Side-chain substitutions in a nanobody modelled against Peptidase S14

The surface that the nanobody covered on Peptidase S14, from Alphaproteobacteria, consisted mostly of loops, with a few helical residues among them. It presented acidic side chains, a tyrosine beside small loop residues, and a stretch mixing polar and nonpolar groups. All structures and outcomes described here were computed, and no affinity was measured.

Target sequence: MRVSMLRFFCSAFALACGIVHAFSAPPTPQEDSASAPMRFEWRREGPAQACGADCRAWISAVGYITADTPRDFETFAKDPNVRGAVLVLDSDGGSVLGTLALGRAIRNLGMVTTIGKTTLLPPAGNDRRAILSAAGNCESMCAFLLLAGARRYVPPEAHVLVHQIWLGKKRKQALESNYSAEELNIVQRDIGRLVQYTIEMGGSGELLETALRVPPWEPLYRLSTDELRRMKLTTADALFEREVAGTPSPKSTTSLATVGQPAAGRD

Starting nanobody: EVQLVESGGGVVQPGGSLRLSCVASRISVGGAVMAWYRQTPGNQRDWLATIKPDGSTKYADSVKGRFTVSRDNAKNTVYLQMNSLRPEDTALYYCRDMDNDYWGQGTLVTVSS

Computed backbone of the complex, before any changes:
């Protein structure tokens, strides 16, 4: 048992450290990954020489929310640095139940949520940096996941898109279709759950009302900047402390990253 | 209750083709985000492909260009067309409703000489 633990420790070090990160780039997580099952990864801004000591760090949450996603997140969040961290969403939506469970876990950790697109840079030794673009995409249930942030920021370049998410068929089929009692029961139950969740997160009922007005035969509806504010999907003006620090101003007193998060120090 | 039933698995030679079917009951595949996964013994299920209600599709890099997901709403069926099969494609293949977390029982595909 003691020797077995040491042997496992050495094996884990040798395999994990030397091969996967140094010479095996992960499969390219490109634009198409927003419809793959959601994954959580720590990201650091790069290239390192471009931002130096001011390089941002965030957690990318990229992909489709499934019933597994809350458990995957809980495993990821065993890292205590996740508490209060910035979560950057890039998602086509997903499971209602998965979103609610994930959102409550995010809120319980006091995380900050935002939207963006993470693009990996080529590896540099053991270090793989990323670029964070504000022109991200958040569809359907992703909008409800965004509500889970203790503070929430939607960049002007980002797209928050909503629709009726239970009955997404071609226009003709949707209008001519019959729905089973079980399908209707699921829809009614999920609407009730989303209302309760929206209240818990401090959102506005206008979000769900607007989403429910977008029938399955219409394109997704992009929320305007004014709608995002009214729906309380954006509650902050900045995401990272550094976003305003690079150009000091006598009137620059909004420091979102410092308020409510002592993560930078033990103090 | 809700059921997903896969079929069409079997034994095929390398380079061969198979078409898997997933018939759904009590939910409409046209209104759900449907996916195919596969699993080898001792491993987690690997995501392969997704088809969304609007008809758009996405694929894992390991199968892109060889596998095609499609749907027939009238038959309430999702398909996985597998071409250029390789021995490493040997696995149990599952259909999933990603929105409501329903899974089929799986259908076995064996690719061997």
């Amino acid at each position: 048992m003691r020797v077995s633990m040491l042997r496992f420790f050495c094996s884990a070090f040798a395999l994990a450290c030397g091969i996967v990160h140094a010479f095996s780039a992960p499969p390219t997580p490109q634009e198409d990954s927003a419809s793959a099952p959601m994954r959580f990864e720590w990201r650091r801004e790069g290239p390192a020489q471009a931002c130096g000591a001011d390089c941002r760090a965030w957690i990318s949450a990229v992909g489709y929310i499934t019933a597994d996603t809350p458990r995957d997140f809980e495993t990821f969040a065993k890292d205590p640095n996740v508490r209060g961290a910035v979560l950057v969403l890039d998602s086509d939506g997903g499971s209602v139940l998965g979103t609610l469970a994930l959102g409550r876990a995010i809120r319980n950790l006091g995380m900050v949520t935002t939207i963006g697109k993470t693009t990996l840079l080529p590896p540099a030794g053991n270090d793989r940096r990323a670029i964070l673009s504000a022109a991200g995409n958040c569809e359907s249930m992703c909008a409800f996941l965004l509500l889970a942030g203790a503070r929430r920021y939607v960049p002007p370049e980002a797209h928050v898109l909503v629709h009726q998410i239970w009955l997404g068929k071609k226009r003709k089929q949707a209008l001519e279709s019959n729905y089973s009692a079980e399908e209707l029961n699921i829809v009614q139950r999920d609407i009730g759950r989303l209302v309760q969740y929206t209240i818990e997160m401090g959102g506005s009922g206008e979000l769900l009302e607007t989403a429910l007005r977008v029938p399955p035969w219409e394109p997704l509806y992009r929320l305007s900047t004014d709608e995002l504010r009214r729906m309380k999907l954006t509650t902050a003006d900045a995401l990272f402390e550094r976003e305003v620090a690079g150009t000091p101003s006598p009137k620059s007193t909004t420091s979102l990253a410092t308020v409510g998060q002592p993560a930078a120090g033990r103090d | 209750e809700v059921q997903l039933v896969e079929s069409g698995g079997g034994v095929v030679q390398p380079g061969g083709s198979l078409r898997l079917s997933c018939v759904a009951s009590r939910i409409s595949v046209g209104g759900a985000v449907m996916a195919w996964y596969r699993q080898t013994p001792g491993n987690q299920r690997d995501w392969l492909a997704t088809i969304k209600p609007d008809g758009s599709t996405k694929y894992a890099d390991s199968v892109k260009g060889r596998f095609t997901v499609s749907r027939d709403n009238a038959k309430n069926t999702v398909y996985l067309q597998m071409n250029s099969l390789r021995p490493e494609d040997t696995a149990l293949y599952y259909c999933r409703d990603m929105d409501n977390d329903y899974w089929g029982q799986g259908t076995l595909v064996t690719v061997s000489s």

Residues are numbered sequentially along each chain, without an antibody numbering scheme. Every substitution was in the binder, and each mutant was built on and compared with the running best, initially the starting nanobody.

(1) G31->Y/D101->N came out behind in the prediction and was discarded. In CDR1, the glycine had only grazed the target, whereas tyrosine packed against target K169 and Y179 and hydrogen-bonded to S177. In CDR3, asparagine removed a negative charge near target D68 but lost the packing on A67. The pose shifted, and the seemingly useful gains did not explain the result.

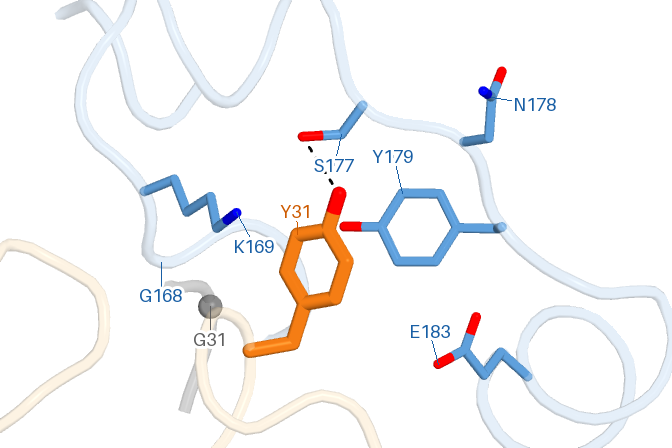
G31->Y near target K169, S177 and Y179, with the old side chain gray, the new one orange and target residues blue. In every panel, a dashed line is a polar contact in that particular model; a bond that most other predictions lack is treated as absent in the text.

(2) P53->I/M98->F was far less likely to bind, by the model, and was dropped. P53 in CDR2 had brushed target G168, while M98 in CDR3 had rested on target P37, Y64 and T66. A rigid ring may have fitted worse than flexible methionine, but the mutant could not be placed reliably enough to tell.

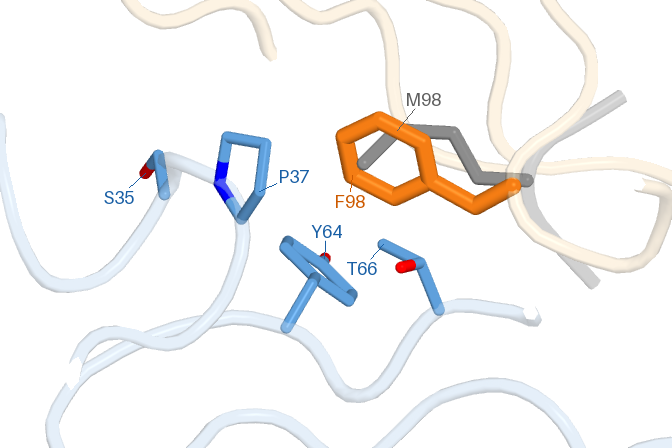
M98->F with target S35, P37, Y64 and T66.

(3) With G31->D/T50->V, predicted affinity decreased, so the starting design stayed. The aspartate formed a salt bridge with target K170 in a shifted pose. Valine, lacking a hydroxyl, gave up the hydrogen bond from CDR2 to the backbone of target S35, a loss that may have outweighed the new charge pair.

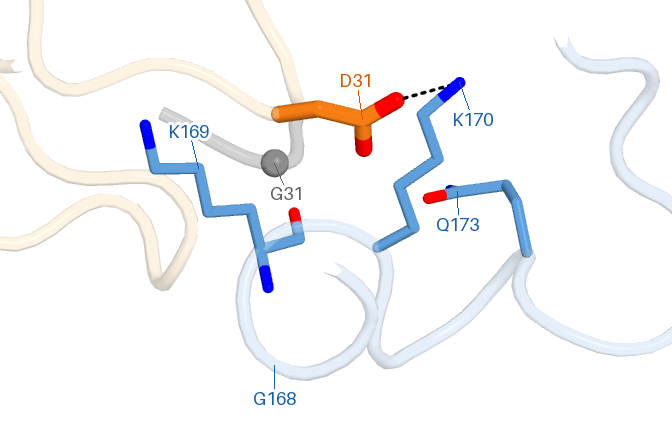
G31->D near target K169, K170 and Q173.

(4) S28->T/V33->T was predicted to strengthen binding and became the running best. T28 packed on target K169, replacing the serine's hydrogen bonds to K169 and E183. T33, similar in shape to valine, kept the packing on target Y64 and added a hydrogen bond to it. The shifted pose also eased the like-charge approach of binder D101 to target D68. Either CDR1 threonine could have contributed.

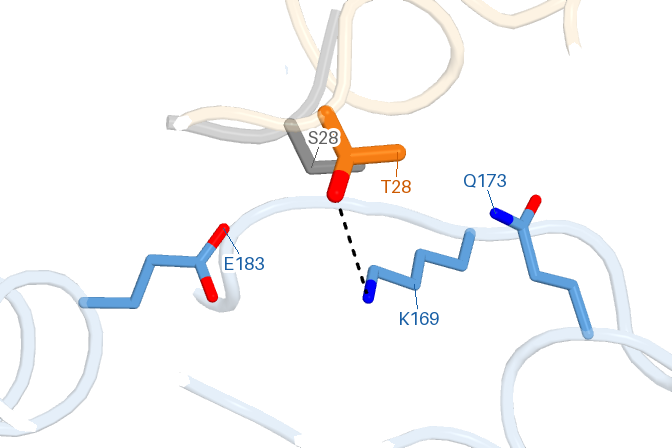
S28->T beside target K169, Q173 and E183.

(5) A32->H/K58->R left predicted affinity essentially unchanged and was not retained. Histidine grazed target E183, where alanine had made no lasting contact. Arginine preserved the lysine's packing on target D32 and S35 and added a salt bridge to D32, perhaps too exposed to water to count for much.

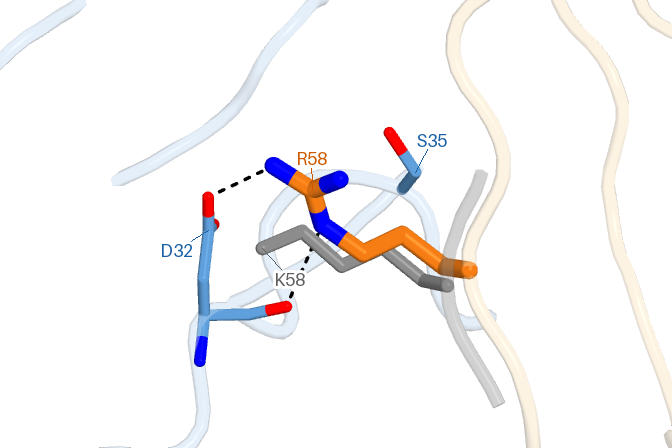
K58->R beside target D32 and S35.

(6) Predicted affinity increased with G31->F/P53->T, which was carried forward as the running best. Where glycine had scarcely reached the target, phenylalanine lay against target L167, G168, Q173, A174, S177 and Y179. T53 newly brushed target K169. As the pose adjusted, binder D54 took over from T28 in packing on K169, and binder R26 packed on target E182. Burial of the ring was the likeliest benefit, although it was not tested alone.

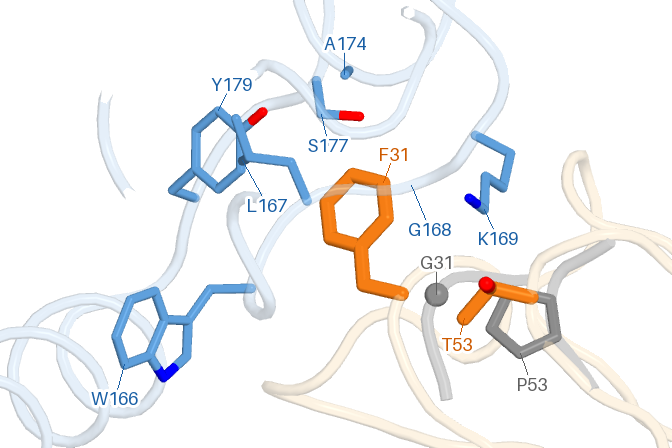
G31->F/P53->T among target L167, G168, K169, A174, S177 and Y179.

(7) F31->I/T33->Q was predicted to destabilize the complex greatly and was rejected. Isoleucine left the patch that the ring had covered and packed on target K169 and E183, suggesting that hydrophobicity alone was insufficient. Glutamine kept both the hydrogen bond and the packing with target Y64. The pose moved, and binder V2 and R26 lost their packing on target E182.

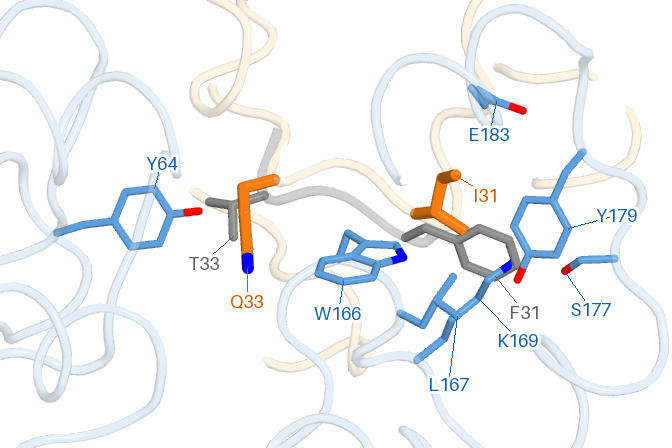
F31->I/T33->Q with target Y64, L167, K169, Y179 and E183.

(8) I27->R/D99->T fell far behind the running best in the prediction. Arginine in CDR1, like isoleucine, hardly reached target E183. In CDR3, D99 had packed on and hydrogen-bonded to target Y64 and made a backbone hydrogen bond to S95, whereas threonine only skimmed both. That loss was a plausible cause, together with fewer contacts at target S180 and E182.

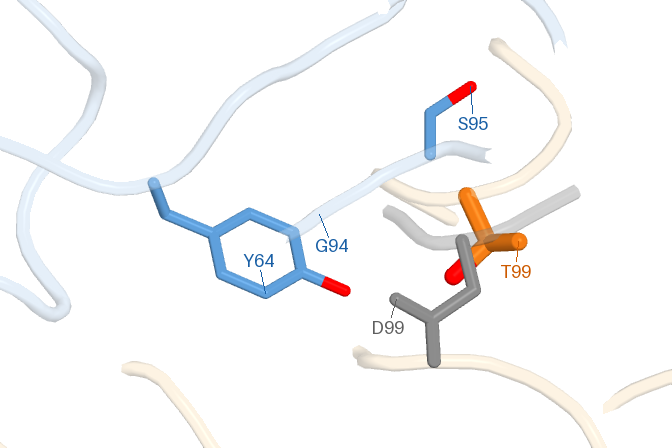
D99->T near target Y64, G94 and S95.

(9) A large decrease in predicted affinity ruled out D54->Y/D101->A. Tyrosine in CDR2 extended the aspartate's packing on target K169 to G168, while alanine largely withdrew from target A67. The shifted binder gained contacts elsewhere, but V2 and R26 lost packing on target E182, and R26 its backbone hydrogen bond to S180. The gains apparently did not compensate.

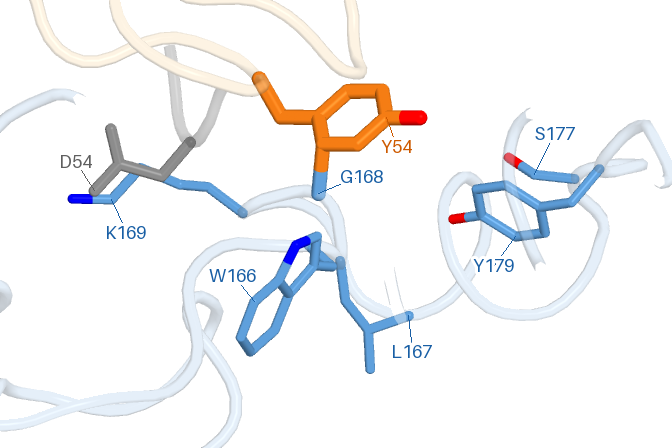
D54->Y near target G168 and K169, with the old binder laid onto the new pose.

(10) I27->D/R96->K was predicted to weaken binding severely and was set aside. Lysine in CDR3 maintained the arginine's salt bridge with target D68. Aspartate, however, put a negative charge beside target E183, and the neighbouring binder T28 lost its backbone hydrogen bond to that residue as the pose changed. Repulsion may have contributed, though a positive charge at position 27 had also appeared in a losing mutant.

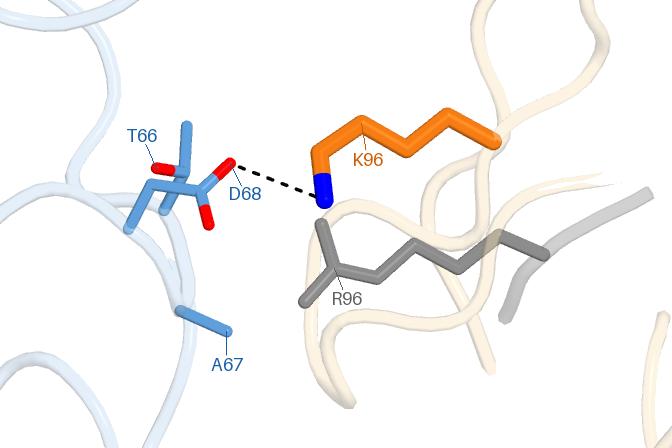
R96->K beside target T66, A67 and D68.

(11) By the model, D54->Y/K58->R was much less likely to bind, and the running best stood. This time the tyrosine packed on target H163, leaving K169. Arginine stayed on target S35 and gained a salt bridge with D92, but binder R26 lost its bridge to target E182. Because K58->R had earlier been part of a neutral pair, suspicion fell mainly on the bulky tyrosine.

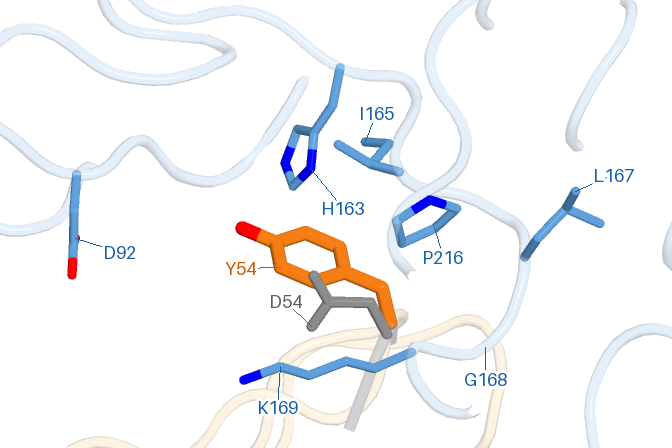
D54->Y near target H163, G168 and K169, with the old binder laid onto the new pose.

(12) G30->P/T33->F sharply lowered predicted affinity and was not kept. Proline, like glycine, made only glancing contact near target G168, but would have restricted the CDR1 backbone. Phenylalanine packed on target Y64 and D92 without the threonine's hydrogen bond. Either stiffness or bulk could have caused the accompanying shift and loss of contacts at target S180 and E182.

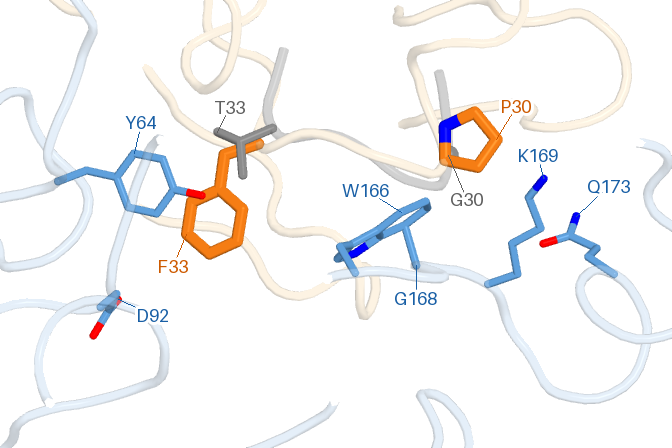
G30->P/T33->F with target Y64, D92, G168 and Q173.

(13) T28->S/F31->G, which restored two starting residues, came out behind in the prediction and was dropped. Serine kept the hydrogen bonds that T28 by then made to target E183 and added another to K169. Glycine abandoned the ring's broad packing and merely brushed target G168 and K169. With position 28 still well engaged, the missing phenylalanine was the probable cause.

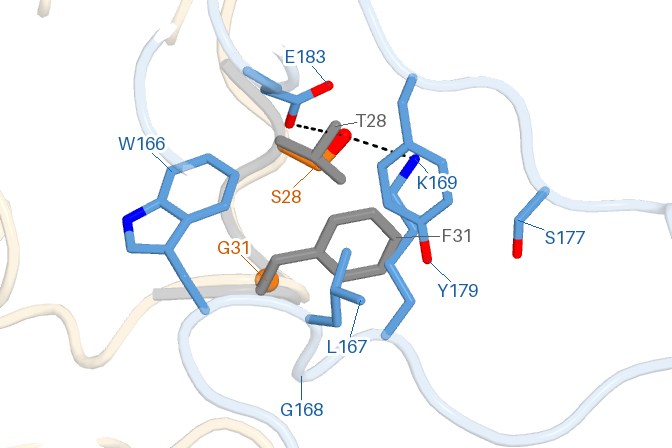
T28->S/F31->G among target L167, G168, K169, Y179 and E183.

(14) For D99->G/D101->N, the model predicted a much less stable complex, leaving the running best in place. Glycine retained the backbone hydrogen bond to target S95 but had no side chain to offer Y64. Asparagine still packed on target A67. This pointed to the D99 side chain, although contacts at target S180 and E182 also disappeared.

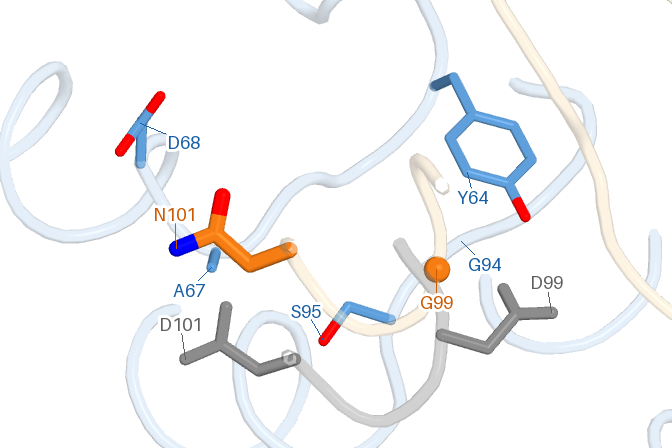
D99->G/D101->N near target Y64, A67, D68 and S95.

(15) R96->N/N100->L was predicted to weaken binding greatly and was discarded. Short, neutral asparagine lost the salt bridge to target D68 and found no stable replacement. Leucine added packing on target W166 to the existing contact with I186, but the pose moved and binder N73 lost its hydrogen bond to target Q173. The extra nonpolar contact seemingly could not repay these losses.

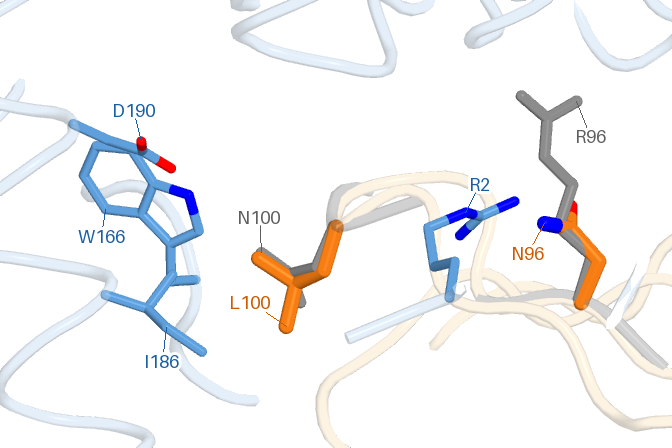
R96->N/N100->L with target W166, I186 and D190, the old binder laid onto the new pose.

(16) T33->Q/R96->Y came out far behind in the prediction and was rejected. The substitutions replaced the compact partner of target Y64 and removed the positive charge facing target D68. No dependable pose emerged, so the new contacts could not be assessed.

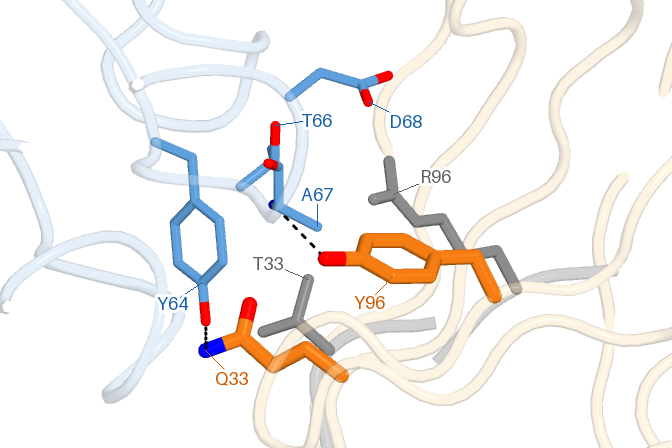
T33->Q/R96->Y with target Y64, T66, A67 and D68.

(17) Predicted affinity dropped steeply with F31->N/T33->N, which was not adopted. N31 packed on target Y179 and hydrogen-bonded to the backbone of N178, but covered much less than the ring had. N33 preserved both kinds of contact with target Y64. The pose shifted and contacts at target S180 and E182 were lost, suggesting that a new hydrogen bond was a poor exchange for broad packing.

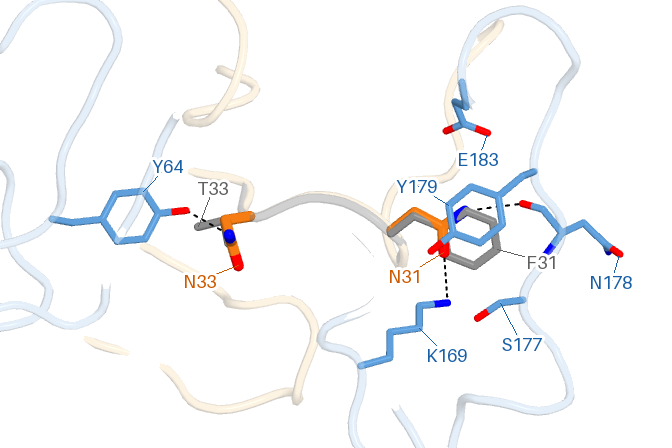
F31->N/T33->N near target Y64, N178 and Y179, with the old binder laid onto the new pose.

The best design overall was mutant 6, carrying S28->T/G31->F/V33->T/P53->T. Its interface was modelled with confidence, and it came out far ahead of the starting nanobody in the prediction.

Final nanobody: EVQLVESGGGVVQPGGSLRLSCVASRITVGFATMAWYRQTPGNQRDWLATIKTDGSTKYADSVKGRFTVSRDNAKNTVYLQMNSLRPEDTALYYCRDMDNDYWGQGTLVTVSS

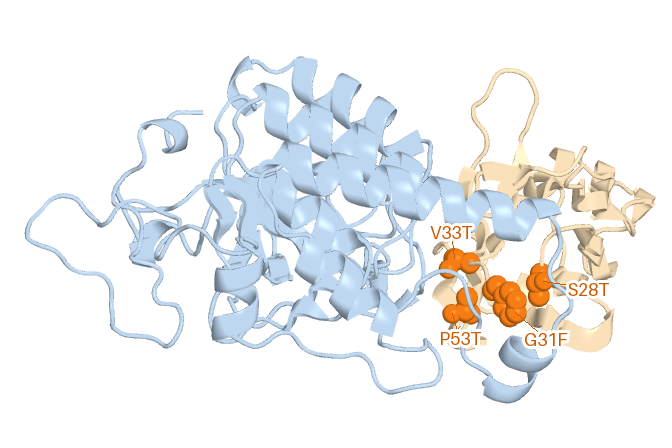
The final complex, with the target pale blue, the binder pale orange and side chains that differ from the start as orange spheres.

The predictions favored phenylalanine at binder position 31, spread over the target patch running from L167 to Y179. Mutants with smaller residues there fell behind, as did one with tyrosine, though in an earlier background and alongside D101->N. At target Y64 they favored a compact threonine at binder position 33, together with D99 and the flexible M98. They also favored positive charges facing the target's acids: R96 at D68, K52 at D92 and R26 at E182. Binder T28 and T50 supplied hydrogen bonds to target E183 and S35.

The predictions argued against larger side chains at binder positions 33 and 54, either charge at 27, a neutral residue at 96, and loss of the aspartate at 99. Many of the poorest mutants also loosened the hold of binder V2 and R26 on target E182, even when the substitutions lay elsewhere. Because substitutions always came in pairs, these preferences remain inferences, but the model generally favored keeping this network intact over adding isolated contacts.